The target is a KTSC domain-containing protein from Pluralibacter, possibly a single domain of it. The site comprises its N-terminal segment and nearby strands and loops, and the binder is a nanobody.

Target sequence: MEIYANKKGTSGVKAYEIEQDSITVYFKNSSVYLYNASHPGSAVVAEMQKLARRGEGLNDYINQHVKADCFVLKR

Starting nanobody: QVQLVESGGGLVQAGGSLRLSCAASGSLSSNYIWGWYRQAPGKQRELVAAINSEGKIVYADSVKGRFTLSRDNAKNTVYLQMNSLKPEDTAVYYCNVYDDRDYWGQGTQVTVSS

This is the structural model for those sequences.
Amino acid sequence: MEIYANKKGTSGVKAYEIEQDSITVYFKNSSVYLYNASHPGSAVVAEMQKLARRGEGLNDYINQHVKADCFVLKR
Amino acid sequence: QVQLVESGGGLVQAGGSLRLSCAASGSLSSNYIWGWYRQAPGKQRELVAAINSEGKIVYADSVKGRFTLSRDNAKNTVYLQMNSLKPEDTAVYYCNVYDDRDYWGQGTQVTVSS
């Protein structure tokens, strides 16, 4: 489980896990979502992986471009 | 179940140093994040530094190069060495473990005077 740097300090993202064609995002409210090639798709996942490693912009990108196109692993 | 006990806060002059400690009681999994957050009056709680179970460490940009996080597995304790302290570092510092859910310490006040 990788630490999200949260360079702005205000993101709701706490941590992430990256696999070849997916990203699991852990939020501060204990919710967990899976994003993969099926939902939202590989191109979007690649952008999410880049933002996660950068440590900023991931939550804004999700809200603007991905929304609820994912799998809920934990409420 | 995890309980966290913080120590080491206090009042210090700008340019000074403090070392915070956080001891955990209970069992951590093989997949956790352990570190420090801080909250100044009227501001949101922000990440200061954290270490994952594999030993990777992340620092907030505002403290990088001045603060050092370390872990002592034998004592089940993390330490935050805070050097070159600034008045802007004044906050309540909270120990946090994320291990399936969040566990929080009570917080320790750090006050940096000019």
């Amino acid at each position: 489980m990788e630490i999200y740097a949260n360079k702005k300090g205000t993101s709701g993202v706490k941590a992430y896990e990256i696999e070849q064609d997916s990203i699991t995002v852990y939020f501060k409210n204990s919710s967990v979502y899976l994003y993969n090639a099926s939902h939202p798709g590989s191109a979007v996942v690649a952008e999410m992986q880049k933002l996660a490693r950068r440590g900023e912009g991931l939550n804004d990108y999700i809200n603007q471009h991905v929304k609820a196109d994912c799998f809920v692993l934990k409420r | 179940q995890v309980q966290l006990v913080e120590s080491g806060g206090g009042l210090v002059q700008a340019g000074g140093s403090l070392r915070l400690s956080c001891a955990a009681s209970g069992s951590l999994s093989s997949n956790y994040i352990w570190g420090w957050y801080r909250q100044a009056p009227g501001k949101q709680r922000e990440l200061v530094a954290a270490i994952n179970s594999e030993g990777k460490i992340v620092y907030a940009d505002s403290v990088k190069g001045r603060f050092t996080l370390s872990r002592d597995n034998a004592k089940n304790t993390v330490y935050l060495q805070m050097n070159s302290l600034k008045p802007e570092d004044t906050a309540v510092y909270y120990c946090n473990v994320y291990d399936d859910r969040d566990y929080w310490g009570q917080g320790t006040q750090v006050t940096v005077s000019s």

All structures and binding effects described here are computed, and none is measured. Numbering is sequential along each chain and follows no antibody scheme.

Initially, the binder's CDR1 and CDR2 loops meet target M1, E2, I3 and A5, while CDR3 reaches M1, K14, Y26 and K74. Each design is built on and compared with the best so far, called the template.

## Design 1

After V to K at position 58 and D to A at position 99, the binder is predicted to gain affinity. In CDR2, K58 preserves valine's packing against target I3 and A5 and adds a hydrogen bond to the I3 backbone. CDR3 position 99 has no stable contact either way, but binder Y98 now engages target F27. Both substitutions carry forward, their contributions unresolved.

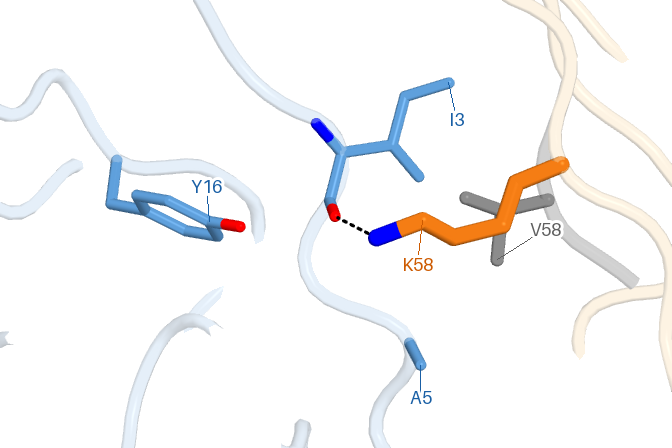
V to K at position 58 beside target I3, A5 and Y16, with old side chains gray, new ones orange and target residues blue. Here and below, any dashes link polar atoms that lie close in one sampled model; the text goes by what most predictions agree on, which may be fewer bonds.

## Design 2

The variant with K to Y at position 56 and Y to M at position 98 loses much of its predicted affinity. No reliable complex emerges. The substitutions remove a salt bridge to target E2 and a ring resting against target M1, K14, Y26 and F27; either could be responsible.

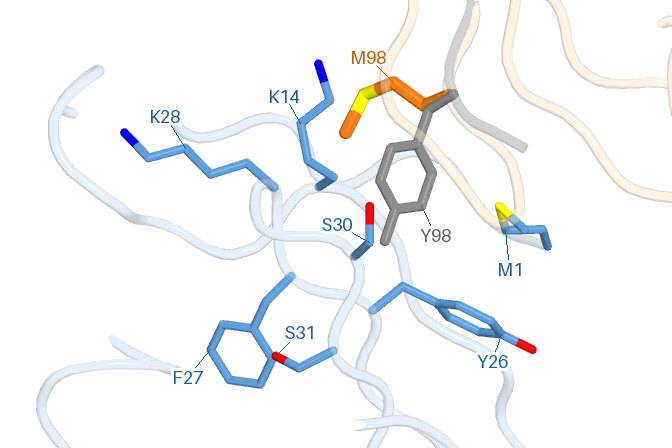
Y to M at position 98, overlaid on the template pose near target M1, K14 and Y26.

## Design 3

N to Y at position 96 probably weakens binding, according to the prediction. This CDR3 asparagine hydrogen-bonds to target K14, which tyrosine only grazes. The binder shifts, gaining some contacts but losing Y98's bond to the target F27 backbone. A compact polar group seems better suited here.

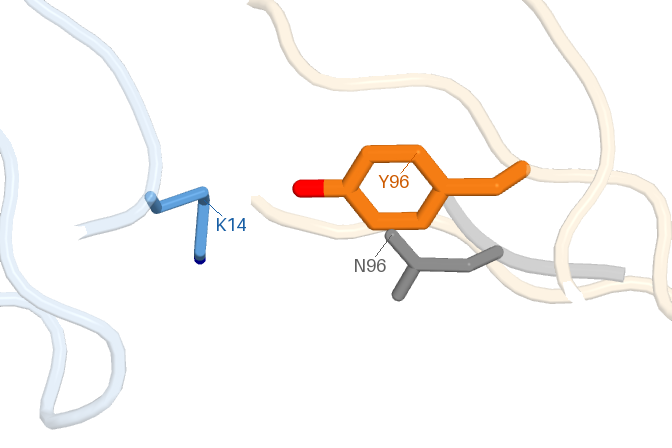
N to Y at position 96 beside target K14.

## Design 4

For S to G at position 29 with W to M at position 34, the computed verdict is favorable. Neither CDR1 position holds a stable target contact before or after, so contacts do not explain the gain. This design becomes the template.

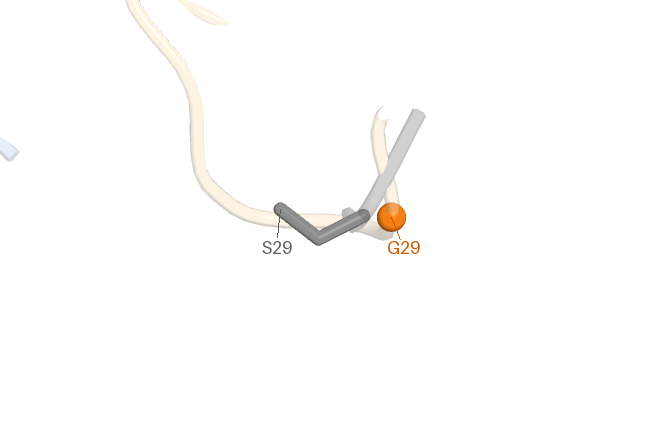
S to G at position 29, with no target residue close enough to draw.

## Design 5

Taken together, Y to S at position 98 and R to K at position 101 appear to disfavor predicted binding strongly. The binder cannot be placed with confidence. R101 only brushes target S30 in the template, so losing the extensively packed Y98 ring is the likelier cause.

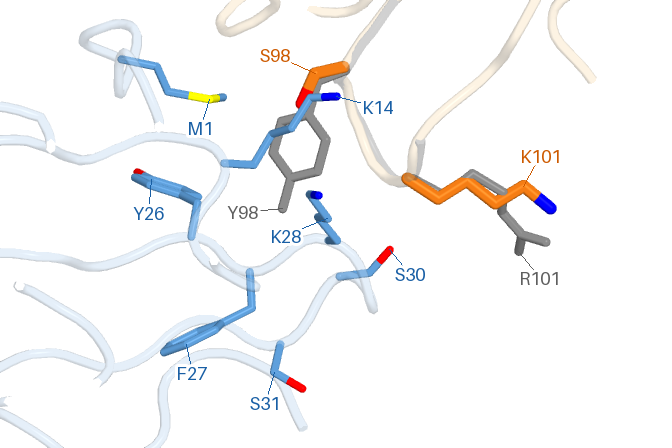
Y to S at position 98 and R to K at position 101, overlaid on the template pose near target K14, Y26 and S30.

## Design 6

For Y to W at position 98, the predicted call is worse. Tryptophan still lies against target M1, K14 and Y26 but loses F27. Binder N31 and K58 also lose their hydrogen bonds to the target backbone. Although binder D100 gains a salt bridge to target K74, the larger ring seems to unsettle this interface.

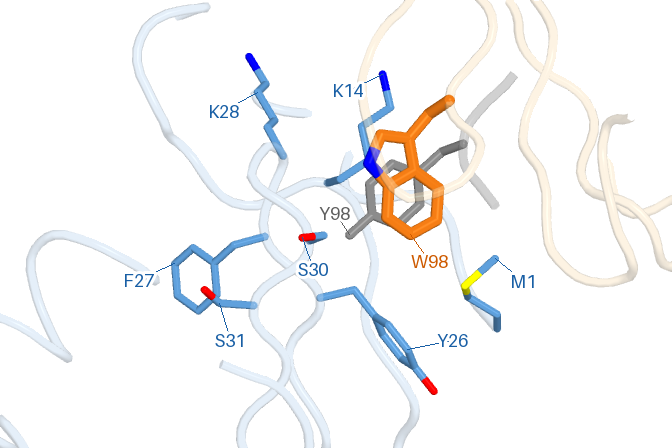
Y to W at position 98 near target M1, K14, Y26 and F27.

## Design 7

After Y to N at position 98, the binder shows a large predicted loss in affinity. No dependable pose is found. Asparagine can hydrogen-bond but lacks a broad nonpolar face, suggesting that coverage of target M1, K14 and Y26 is central to this position's role.

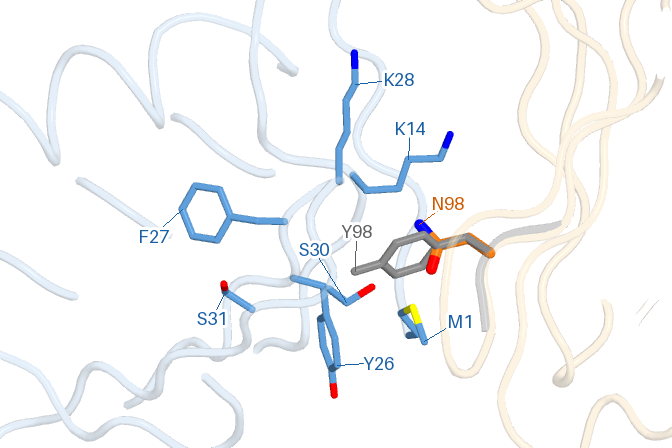
Y to N at position 98, overlaid on the template pose near target M1, K14 and Y26.

## Design 8

The variant with N to I at position 31 loses predicted affinity sharply. Isoleucine retains this CDR1 position's packing against target M1 but cannot reproduce asparagine's hydrogen bond to the M1 backbone. It gains no contact in exchange, which may explain the loss.

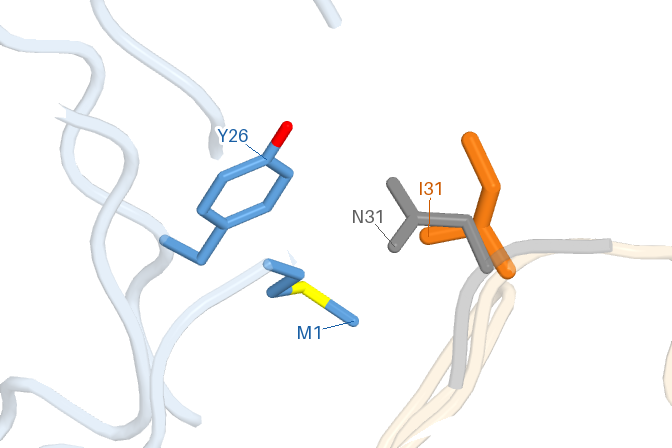
N to I at position 31 beside target M1 and Y26.

## Design 9

Y to W at position 98 with D to E at position 102 probably leaves the modelled binder binding less tightly. W98 now also reaches target K28 and hydrogen-bonds to the F27 and K28 backbone, while E102 preserves the salt bridge to target K14. Binder N31 again loses its bond to target M1, possibly outweighing these additions.

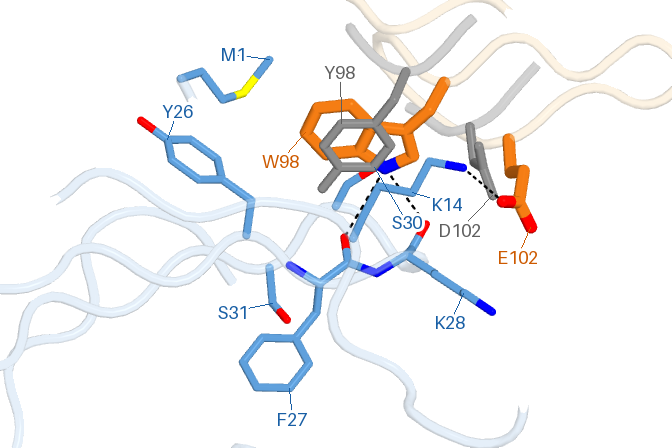
Y to W at position 98 and D to E at position 102 near target K14, F27 and K28.

## Design 10

For Y to F at position 98 with D to L at position 100, the computed verdict is roughly neutral. Phenylalanine covers target M1, K14 and Y26 and adds A15, but loses F27. Position 100 gives up its backbone's hydrogen bonds to target S30 and K74. New packing elsewhere may compensate, and the tyrosine hydroxyl appears dispensable in this combination. The template stays.

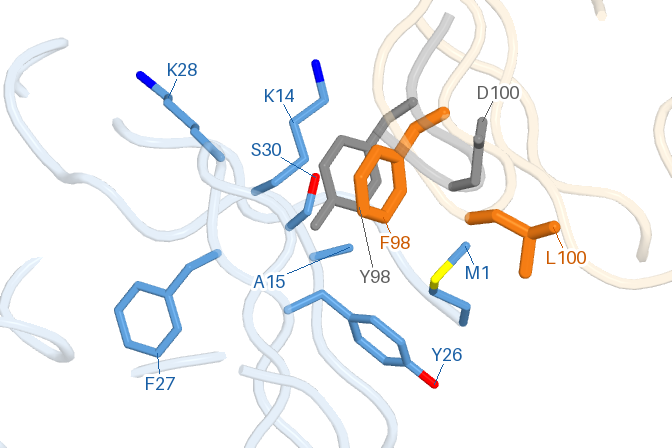
Y to F at position 98 and D to L at position 100 near target A15, Y26 and S30.

## Design 11

In combination, N to R at position 31 and Y to N at position 98 appear highly unfavorable to predicted binding. The complex has no reliable arrangement. N98 alone already has this effect, so little can be inferred about the arginine.

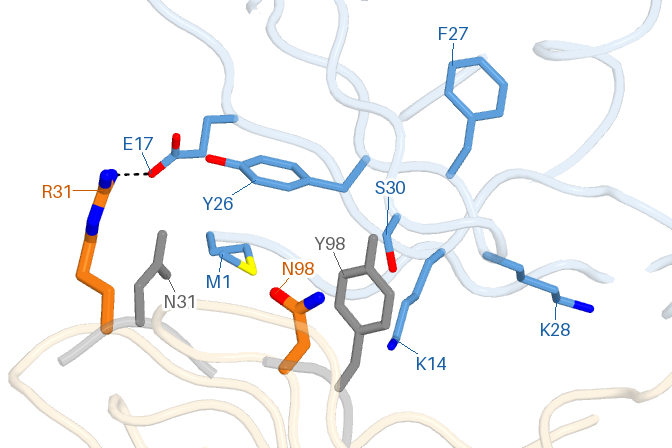
Y to N at position 98 and N to R at position 31, overlaid on the template pose near target M1 and Y26.

## Design 12

For I to V at position 33 with Y to V at position 98, the predicted call is much worse. V33 in CDR1 still touches target M1 and I3, and V98 retains M1, K14 and Y26. However, the binder shifts, and hydrogen bonds to the target I3 and F27 backbone disappear. The smaller side chains probably fill the site too loosely.

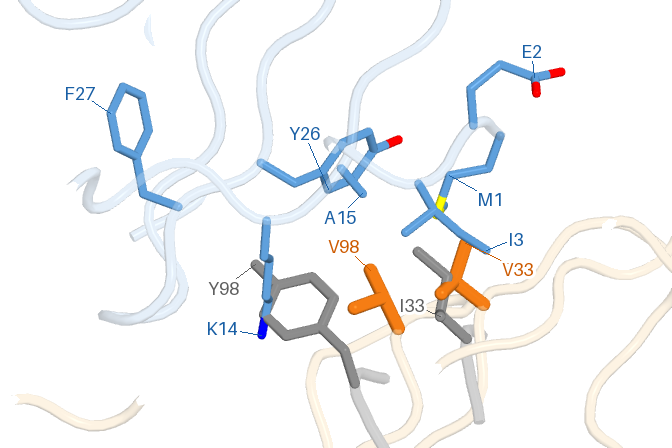
Y to V at position 98 and I to V at position 33 near target M1, I3 and Y26.

## Design 13

After A to G at position 50, N to T at position 52, Y to W at position 98 and D to E at position 102, the binder gains predicted affinity. W98 bonds to the target F27 and K28 backbone, and E102 pairs with target K14 while leaning on K28. In CDR2, G50 loosens contact with target I3, while T52 exchanges a hydrogen bond for packing against M1 and I3. Binder E54 now bonds to the target M1 backbone and no longer crowds the like-charged E2; binder N31 loses its bond to M1.

Only the two CDR2 substitutions separate this from design 9, so one or both turn that loss into a gain, perhaps by reseating the N-terminal segment. All four carry forward.

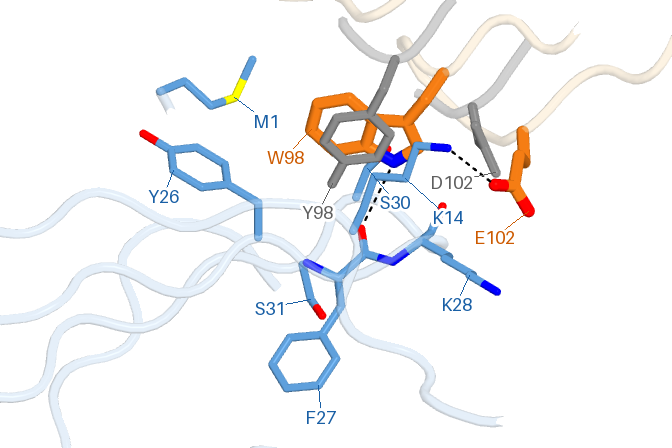
Y to W at position 98 and D to E at position 102 near target K14, F27 and K28.

## Design 14

The variant with N to L at position 31 gains predicted affinity. In this template, asparagine merely rests against target M1, so leucine sacrifices no hydrogen bond and extends the packing to target Y26. The contrast with isoleucine in design 8 may reflect this changed context, side-chain shape or both. L31 joins the template.

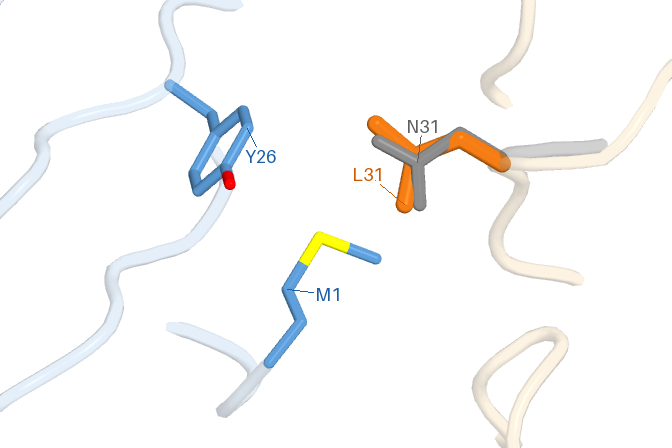
N to L at position 31 beside target M1 and Y26.

## Design 15

D to H at position 100 probably leaves modelled binding about as tight. Histidine packs against target S30, keeps a backbone bond to it and hydrogen-bonds to target K74, but binder A99 loses its own bond to S30. The exchange seems even, and the template retains D100.

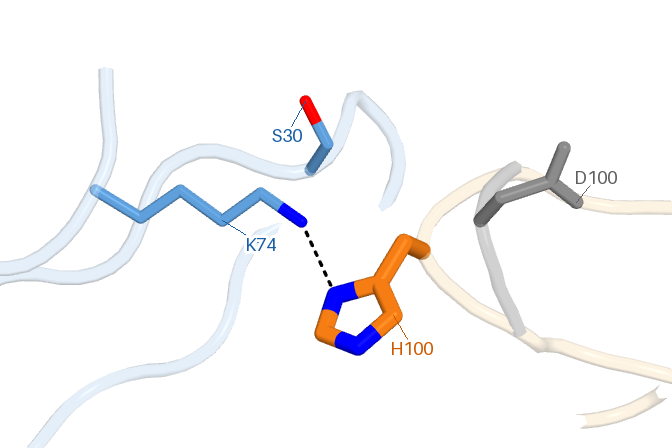
D to H at position 100 beside target S30 and K74.

## Design 16

For Y to N at position 32, T to I at position 52, K to N at position 56 and D to L at position 100, the computed verdict is strongly unfavorable. N56 forfeits the salt bridge to target E2, and N32 loses a marginal contact with target M1. Binder E54 and W98 also lose bonds to the target M1 and K28 backbone. Added packing by I52 and L100 apparently cannot offset these polar losses, though no single cause is isolated.

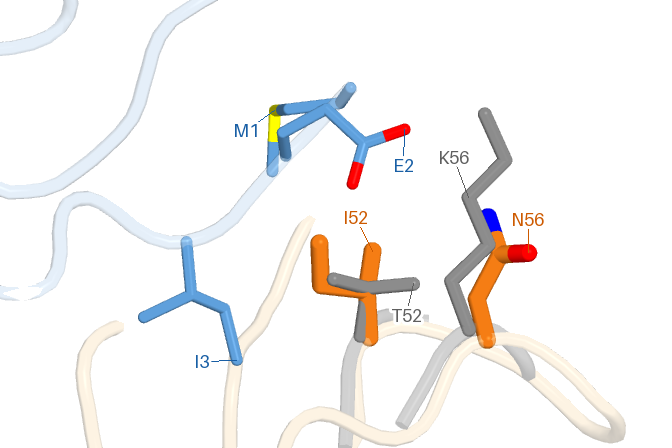
T to I at position 52 and K to N at position 56 near target M1, E2 and I3.

## Design 17

Collectively, L to G at position 31, T to A at position 52, N to G at position 96 and A to S at position 99 appear to disfavor predicted binding severely. No credible pose remains. The first three strip away groups contacting target M1, I3, Y26 and K14, plausibly removing several supports at once.

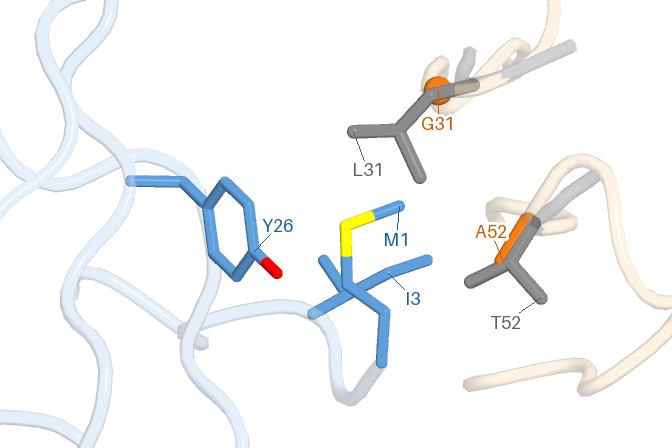
L to G at position 31 and T to A at position 52, overlaid on the template pose near target M1, I3 and Y26.

## Design 18

For I to L at position 33, the predicted call is worse. Both isomers contact target M1, I3 and K14, so the contacts leave the difference unexplained. Isoleucine's branching may simply fit better.

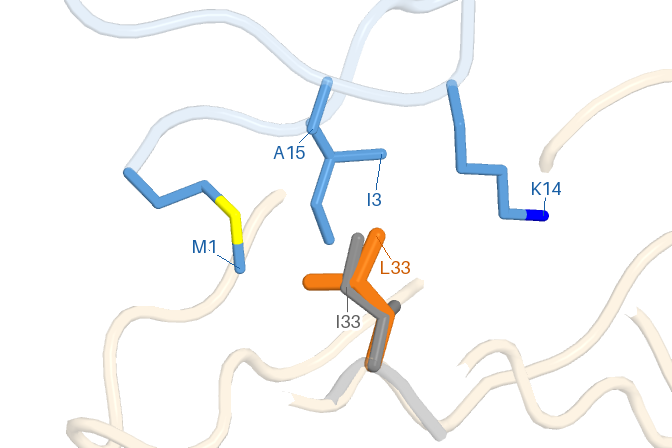
I to L at position 33 near target M1, I3, K14 and A15.

## Design 19

After L to F at position 31, G to A at position 50, A to D at position 99 and E to D at position 102, predicted affinity falls steeply. F31 loses target Y26, D99 loses its bond to target S30, and the shorter D102 keeps target K14 but loses K28. A50, like glycine, hardly meets target I3. Binder W98 also loses its bond to target F27. The damage may be cumulative, despite a new salt bridge from binder D100 to target K74.

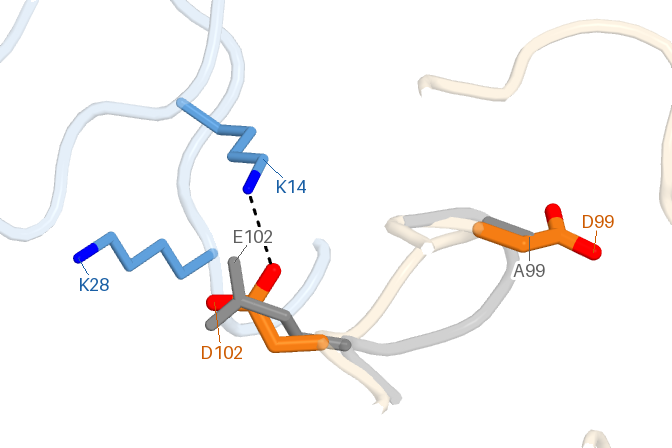
E to D at position 102 and A to D at position 99 near target K14 and K28.

## What the predictions favor

Design 14 is the best overall, with a confidently modelled interface and far stronger predicted binding than the starting nanobody.

Final nanobody: QVQLVESGGGLVQAGGSLRLSCAASGSLGSLYIMGWYRQAPGKQRELVAGITSEGKIKYADSVKGRFTLSRDNAKNTVYLQMNSLKPEDTAVYYCNVWADREYWGQGTQVTVSS

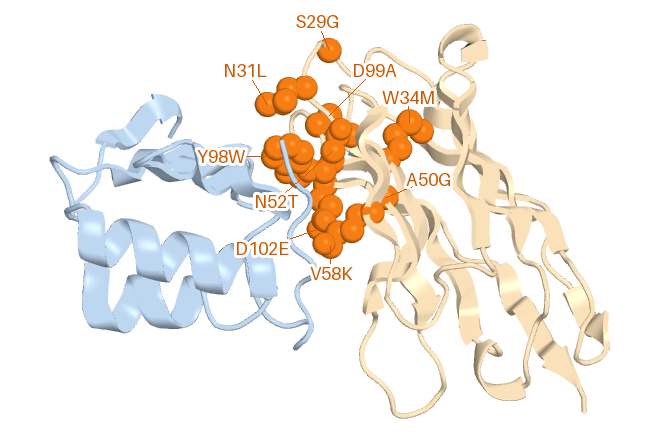
The final complex, with the target pale blue, the binder pale orange and side chains that differ from the start as orange spheres.

The predictions favor close nonpolar packing around target M1, I3 and Y26, supplied by binder L31, I33, T52 and an aromatic residue at position 98. Tryptophan there also bonds to the target F27 and K28 backbone, but is favored only alongside the substitutions at positions 50 and 52.

Polar partners complete the interface. Target K14 pairs with binder E102 and hydrogen-bonds to N96 and framework Y37. Binder K56 pairs with target E2, and E54 bonds to the target M1 backbone. Position 100 appears more tolerant.

The predictions argue against nonaromatic residues at position 98, a bulky ring at 96, reshaping I33, and giving up a hydrogen bond or salt bridge without compensating contacts.